A binder for this site on the single-stranded DNA-binding protein of Actinomycetes faced a mixed chemical problem. Greasy side chains and polar backbone on a stretch of strand lay beside a helix bearing glutamates, and one small protein had to accommodate them together.

The target sequence: MAGETVITIAGNLVDDPELRFTPAGAAVARFRVASTPRTFDRQTNEWRDGEPLFLNCSAWRRLAENTAESLTRGTRVIVTGRLKQRTYDDREGNKRTAYELDAEEIGPSLKSATATVTKNGRNNAQQPTHEPATDPWANSLQQPQYAAEPPF

The starting minibinder, 64 residues long: GEEEERRFRLLVRIYRRRLRRDFRGDPEEFMREMARIFSGEDAELLERGARRYPRTLREVLAEA

Computed backbone of the complex, before any changes:
């Protein structure tokens, strides 16, 4: 697709994701992210929460299933996806505009939490192979090849 | 089939954790709680799943 608006939002899940299945059998998860900026208040010399941004998100298929199984209310998440607007008529006939994020990627933020990752698996393809006992970098104490500054 | 059982297992696994109650001895109570949450085709999936896969329901409710 061309012309879609891709954004990234980081914030906390307002509630547990809701997982549902369409009549065609596709999984969909719905969740809402609250992103609360902090601003510095010069009069009190303290940081304060600004106004939160709330964004409704959807994930589909395997991403939906993994999201619902992995993430719960209050979890800080990072979501990248396609921002979409829709217009609808409410019960009183008034036009309303809603924004939704069609998630492409979702992960827990590790800013203040740890995570254990489990792959969706085909165990036959993932039988353990014996790993080498030797780390190829164990004798190379002078070769971190990373640049001197992180990429941004 | 296998796909229906997988979806059933997944819903049971997710929602037993969210309800934060021990349903090991009472799968019927678990299904009553699920009926309060789900409607339409998802409720039908859950009802069929409980009938067709009663061992799966018990196993997942017994997981730590």

All structures and outcomes here were computed, with nothing measured in a lab. Each trial mutated the parent, meaning the best binder so far. At the start, the binder's first helix lay across the target's strand and helix, while a loop and its third helix met target Arg20, Phe21 and Pro23.

Trial 1 paired Arg18Gly with Asp42Glu, and predicted binding was looser than the parent's. Arg18, in the first helix, had hydrogen-bonded to the backbone of target Pro17 and Ala68, whereas glycine only grazed target Asp16. Glu42 kept the aspartate's contacts in the third helix, so the missing arginine was the likelier cause.

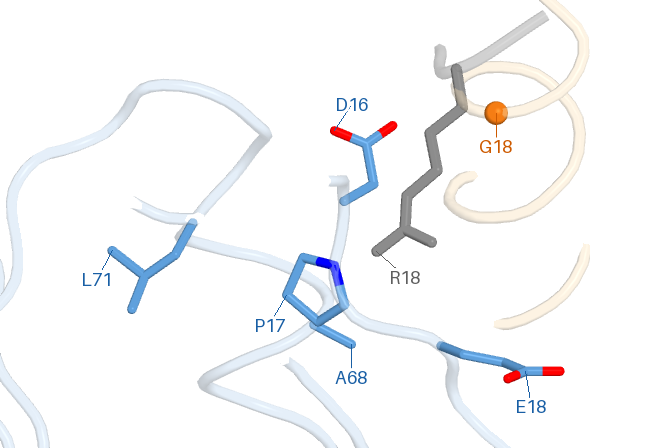
Arg18Gly near target Asp16, Pro17 and Ala68, with the old side chain gray, the new residue orange and target residues blue. These views use one predicted model apiece and draw its polar contacts as dashes; the description keeps to bonds found in a majority of the models.

Introduced in trial 2, Arg6Trp and Ile14Phe severely compromised predicted affinity. In the parent's first helix, Arg6 formed a salt bridge with target Glu65, and Ile14 rested against target Ala68 and Glu69. The variant could not be placed reliably, so crowding by the larger rings remained a guess.

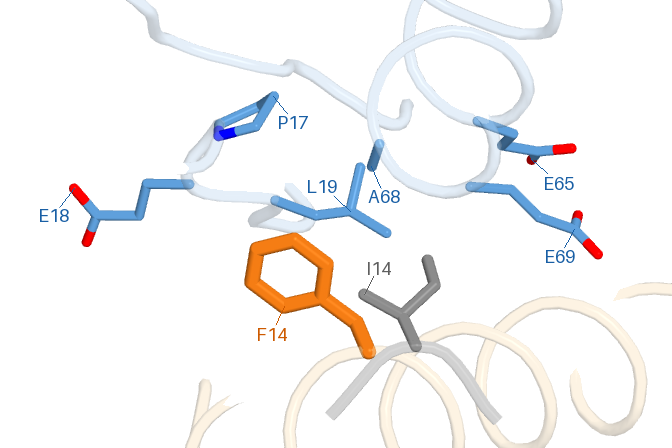
Ile14Phe among target Leu19, Ala68 and Glu69.

With Arg7Lys and Arg17Lys, the trial 3 binder was expected to bind more tightly, and it became the parent. Lys7 still touched target Phe21 and hydrogen-bonded to the backbone of target Gly25, while Lys17 gave up a faint contact with target Glu69. Binder Leu45 also settled against target Phe21, which may have helped, though neither mutation could be credited alone.

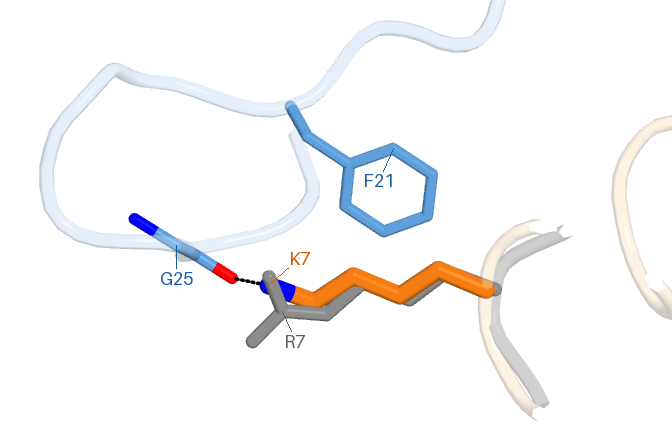
Arg7Lys beside target Phe21 and Gly25.

Once Leu11Val and Ile14Val were in the sequence in trial 4, modelled affinity was much lower. Val11 reached target Phe21 but no longer target Leu19, and Val14 kept target Glu69 but lost target Ala68. Binder Asp42 also lost its backbone hydrogen bond to target Phe21. The shorter side chains probably left the middle of the interface underfilled.

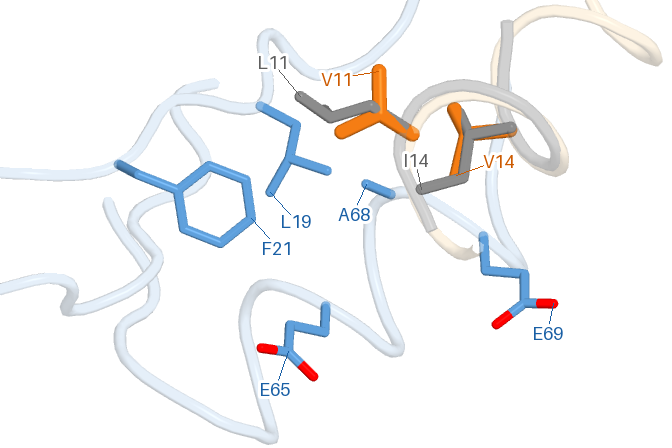
Leu11Val and Ile14Val with target Leu19, Phe21, Ala68 and Glu69.

I read trial 5, Lys7Arg with Leu10Ala, as a large loss for predicted binding. No dependable pose emerged. Arginine had already worked at position 7, so suspicion fell on the alanine, which removed most of a side chain that had covered target Leu19 and Glu65.

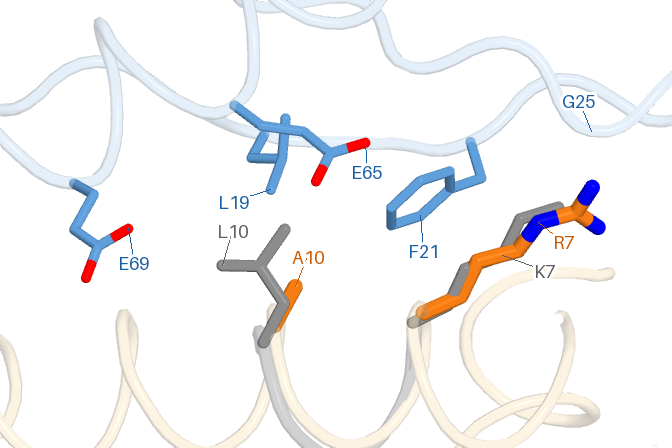
Lys7Arg and Leu10Ala with target Leu19, Phe21, Gly25 and Glu65.

Trial 6 combined Lys7Arg with Asp42Thr, and predicted binding was tighter, so both were carried forward. Arg7 regained its packing against target Gly25. Thr42 kept the hydrogen bond to the backbone of target Phe21 but eased away from target Arg20, and neighboring binder Glu41 picked up target Thr22. A small neutral residue may have seated the third helix better.

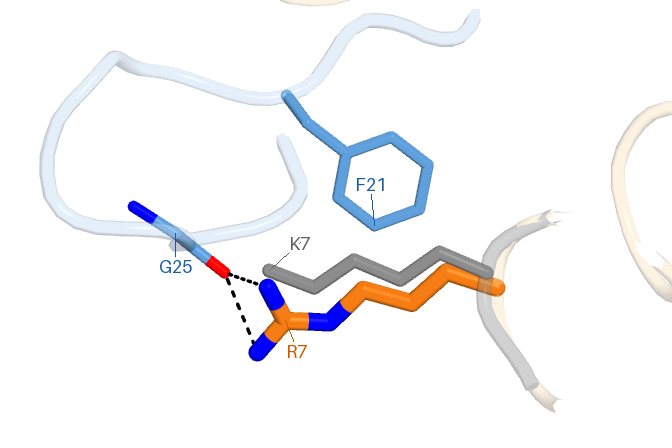
Lys7Arg next to target Phe21 and Gly25.

Brought into the binder in trial 7, Ile14Leu and Leu45Arg gave a far poorer computed affinity. Leu14 traded target Glu69 for target Leu19, and binder Arg18 lost its hydrogen bond to target Ala68. Arg45 still lay against target Phe21, but put a charge by a greasy ring. Either the altered shape or that charge could have been responsible.

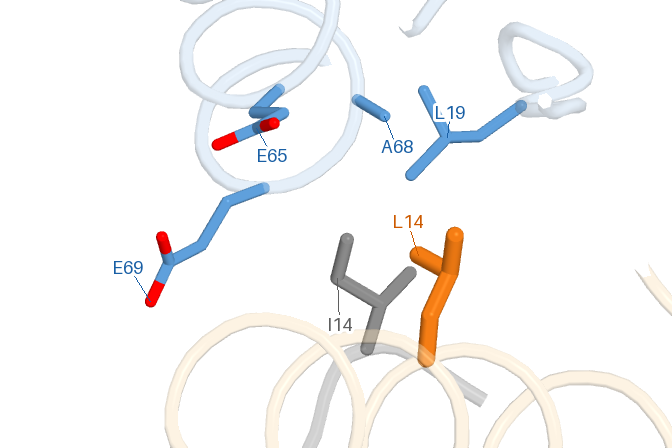
Ile14Leu with target Leu19, Ala68 and Glu69.

With Leu19Ala and Arg24Gly in trial 8, the binder was expected to hold more tightly, and both mutations stayed. Neither position, one in the first helix and one in the following loop, made a lasting target contact before or after. Elsewhere, binder Tyr15 recovered a hydrogen bond to target Arg20, and binder Arg21 gained a salt bridge to target Asp16, while also nearing the like charge of target Arg73. The benefit was presumably indirect, perhaps a resettling of the helix end.

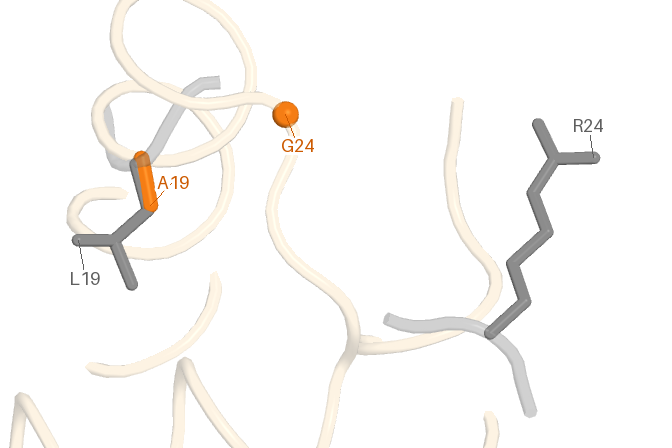
Leu19Ala and Arg24Gly, with no target residue near enough to draw.

Once trial 9 had added Arg7Leu and Ile14Asn, predicted affinity was far lower. Leu7 lost the hydrogen bond to target Gly25. Asn14 found the backbone of target Pro17 and Leu19, but the binder shifted and its Arg18 lost its own backbone bonds. The new polar contacts apparently did not repay those displaced.

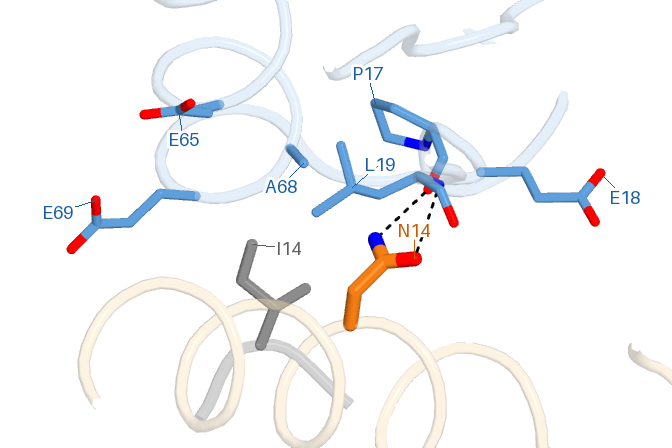
Ile14Asn near target Pro17, Leu19, Ala68 and Glu69.

As I saw it, Arg18Ile with Leu45Val in trial 10 was a heavy loss for modelled binding. Ile18 touched target Asp16 and Glu18, but a hydrocarbon could not replace arginine's hydrogen bonds. Val45 only brushed target Phe21. Binder Lys17 reached the backbone of target Ala68 and Leu71, seemingly too little compensation.

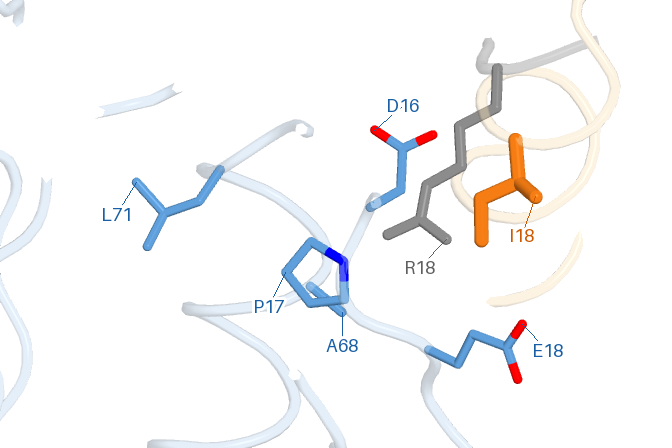
Arg18Ile with target Asp16, Pro17, Glu18 and Ala68.

Trial 11 tested Leu10Glu and Ile14Lys, and the prediction was for much looser binding. In the parent, these positions together covered target Leu19, Glu65, Ala68 and Glu69. The variant had no trustworthy placement, but burying charges was probably costly, especially a glutamate beside the target's own.

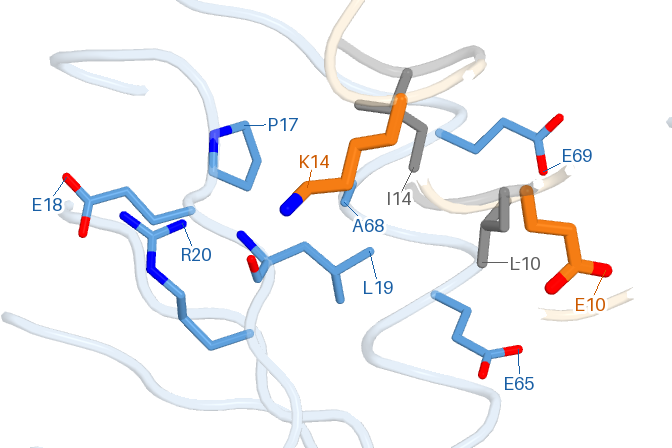
Leu10Glu and Ile14Lys laid onto the parent's pose, near target Leu19, Glu65, Ala68 and Glu69.

Introduced in trial 12, Phe38Lys and Glu59Arg sharply reduced computed affinity. Phe38, in a loop, had leaned on target Arg20. Lysine made no stable contact, and binder Tyr15 lost its hydrogen bonds too. Position 59, in the fourth helix, stayed clear of the target, so the likelier problem was replacing a ring suited to arginine with a like charge.

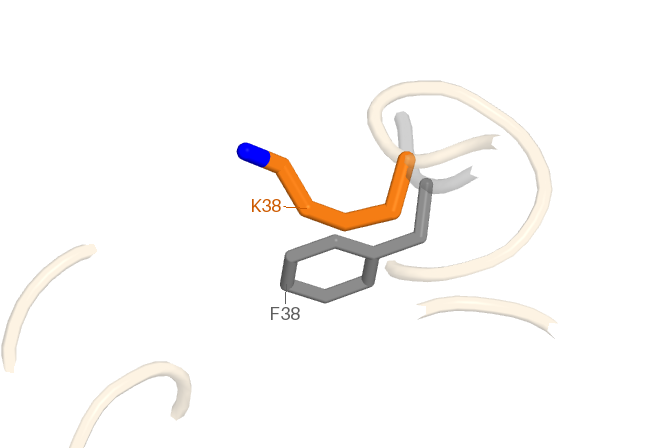
Phe38Lys, with the old binder laid onto the new pose and no target residue near enough to draw.

With Arg6Lys and Arg18Tyr, the trial 13 binder was expected to bind far less tightly. Its position on the target was too uncertain to read contacts from. Lysine preserved the charge at position 6, which made the loss of Arg18 and its reach to the target backbone the more plausible explanation.

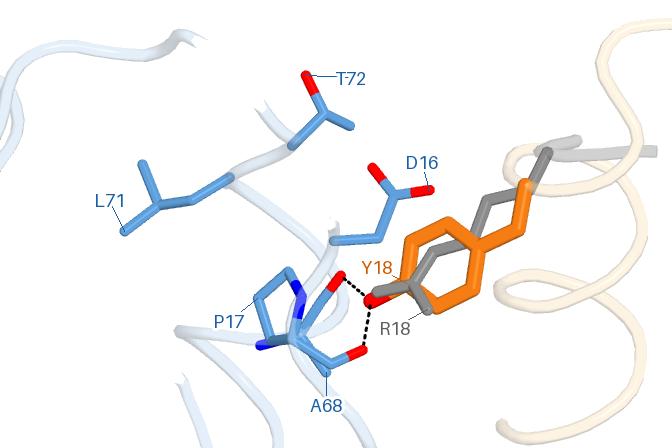
Arg18Tyr near target Asp16, Pro17 and Ala68.

Once Tyr15Phe and Phe38Tyr were in place in trial 14, predicted affinity was much lower. Without its hydroxyl, first-helix residue 15 lost its hydrogen bonds to target Arg20 and the backbone of target Leu19. Tyr38 meanwhile left target Arg20 for target Glu18. A hydroxyl on one ring apparently could not stand in for a hydroxyl on the other.

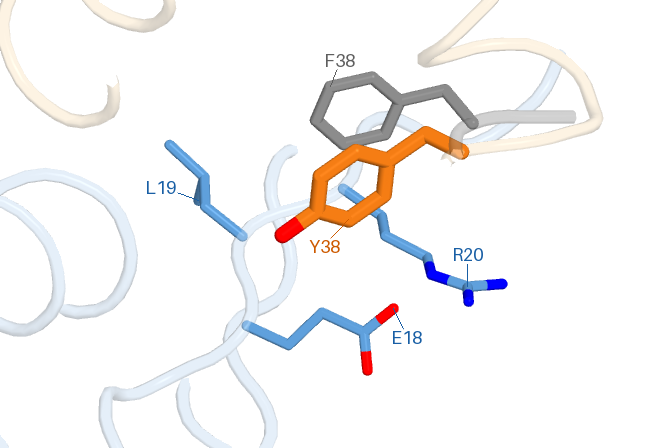
Phe38Tyr beside target Glu18, Leu19 and Arg20.

To my eye, trial 15, Leu10Arg with Arg21Trp, was a major loss for predicted binding. Arg10 formed salt bridges with target Glu65 and Glu69 and a hydrogen bond to target Asn66, but abandoned target Leu19. Trp21 gave up the salt bridge to target Asp16. Matching the acidic helix's charge seemingly did not cover these losses.

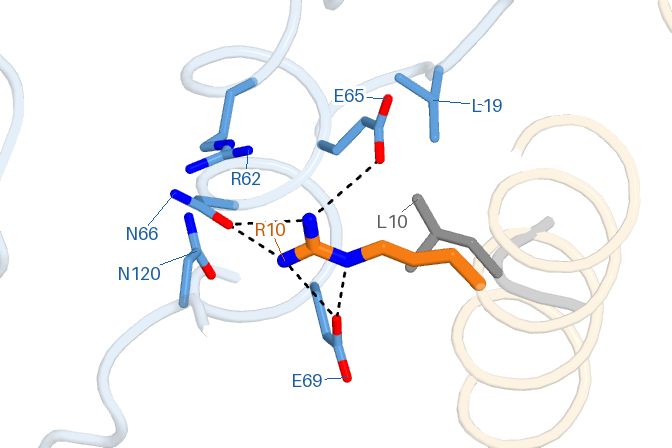
Leu10Arg with target Leu19, Glu65, Asn66 and Glu69.

Trial 16 brought Arg6Ala and Glu41Ala, and predicted binding was about the same, so the parent was retained. Ala6 lost the salt bridge to target Glu65 but also escaped the like charge of target Arg62, effects that may have cancelled. Ala41 let go of target Phe21 yet still touched target Thr22 and Pro23.

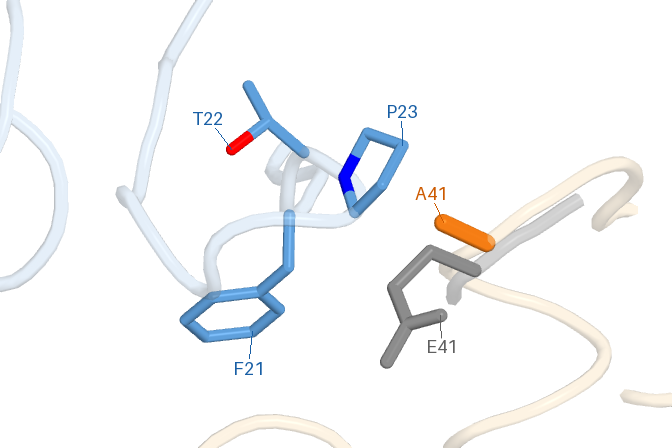
Glu41Ala beside target Phe21, Thr22 and Pro23.

Placed in the binder in trial 17, Ile14His and Arg18Trp badly compromised modelled affinity. No convincing complex was available to explain why. Rings may simply have been poor substitutes for isoleucine's fit against the target helix and arginine's backbone hydrogen bonds.

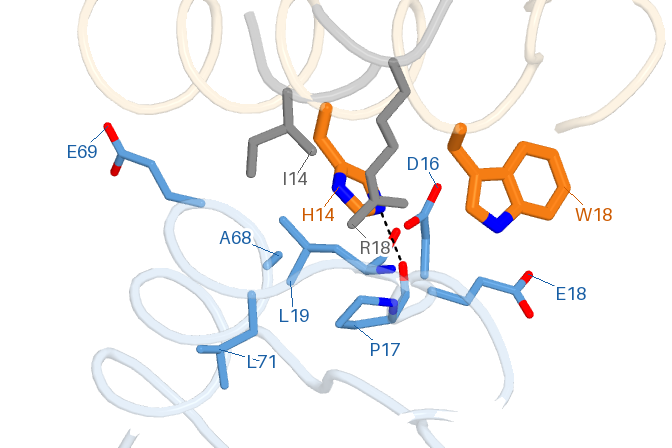
Ile14His and Arg18Trp near target Asp16, Pro17, Ala68 and Glu69.

With Arg21His and Leu45Trp in trial 18, the binder was expected to bind much more weakly. His21 lost the salt bridge to target Asp16. Trp45 still met target Phe21, but binder Leu10 slipped off target Leu19 and binder Tyr15 lost its bond to target Arg20. Lost charge and added bulk could each have contributed.

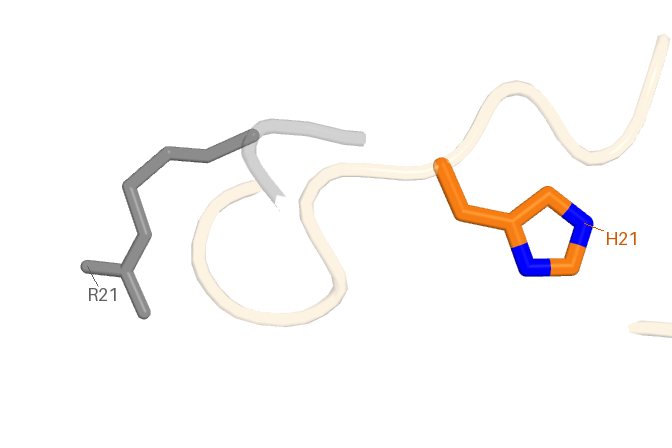
Arg21His, with the old binder laid onto the new pose and no target residue within drawing range.

The best design came from trial 8, and its predicted binding was far better than the start's, with a confidently modelled interface. It carried Arg17Lys, Leu19Ala, Arg24Gly and Asp42Thr, position 7 having returned to arginine.

Its sequence: GEEEERRFRLLVRIYRKRARRDFGGDPEEFMREMARIFSGETAELLERGARRYPRTLREVLAEA

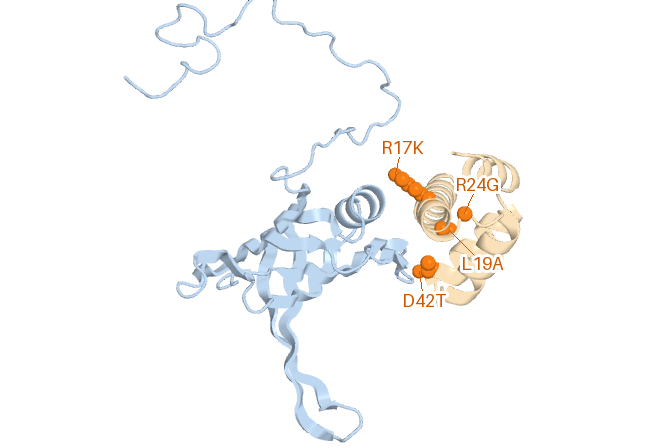
The final complex, with the target pale blue, the binder pale orange and side chains that differ from the start as orange spheres.

The predictions favored a hydrophobic center of binder Leu10, Leu11 and Ile14 over target Leu19, Phe21 and the helix around target Ala68, with binder Leu45 also on target Phe21. Around it they favored hydrogen bonds to the target backbone, from arginine or lysine at binder position 7, tyrosine at 15, arginine at 18 and a small polar residue such as threonine at 42. Binder Phe38 suited target Arg20, and binder Arg21 suited target Asp16. Small residues did well at binder positions 19 and 24, and positions 6 and 41 tolerated alanine.

Since mutations came in pairs, these individual preferences remained inferences. The changes to avoid, by these predictions, were shrinking, enlarging or adding polarity to the hydrophobic center, and stripping away the side chains that reached the target's backbone.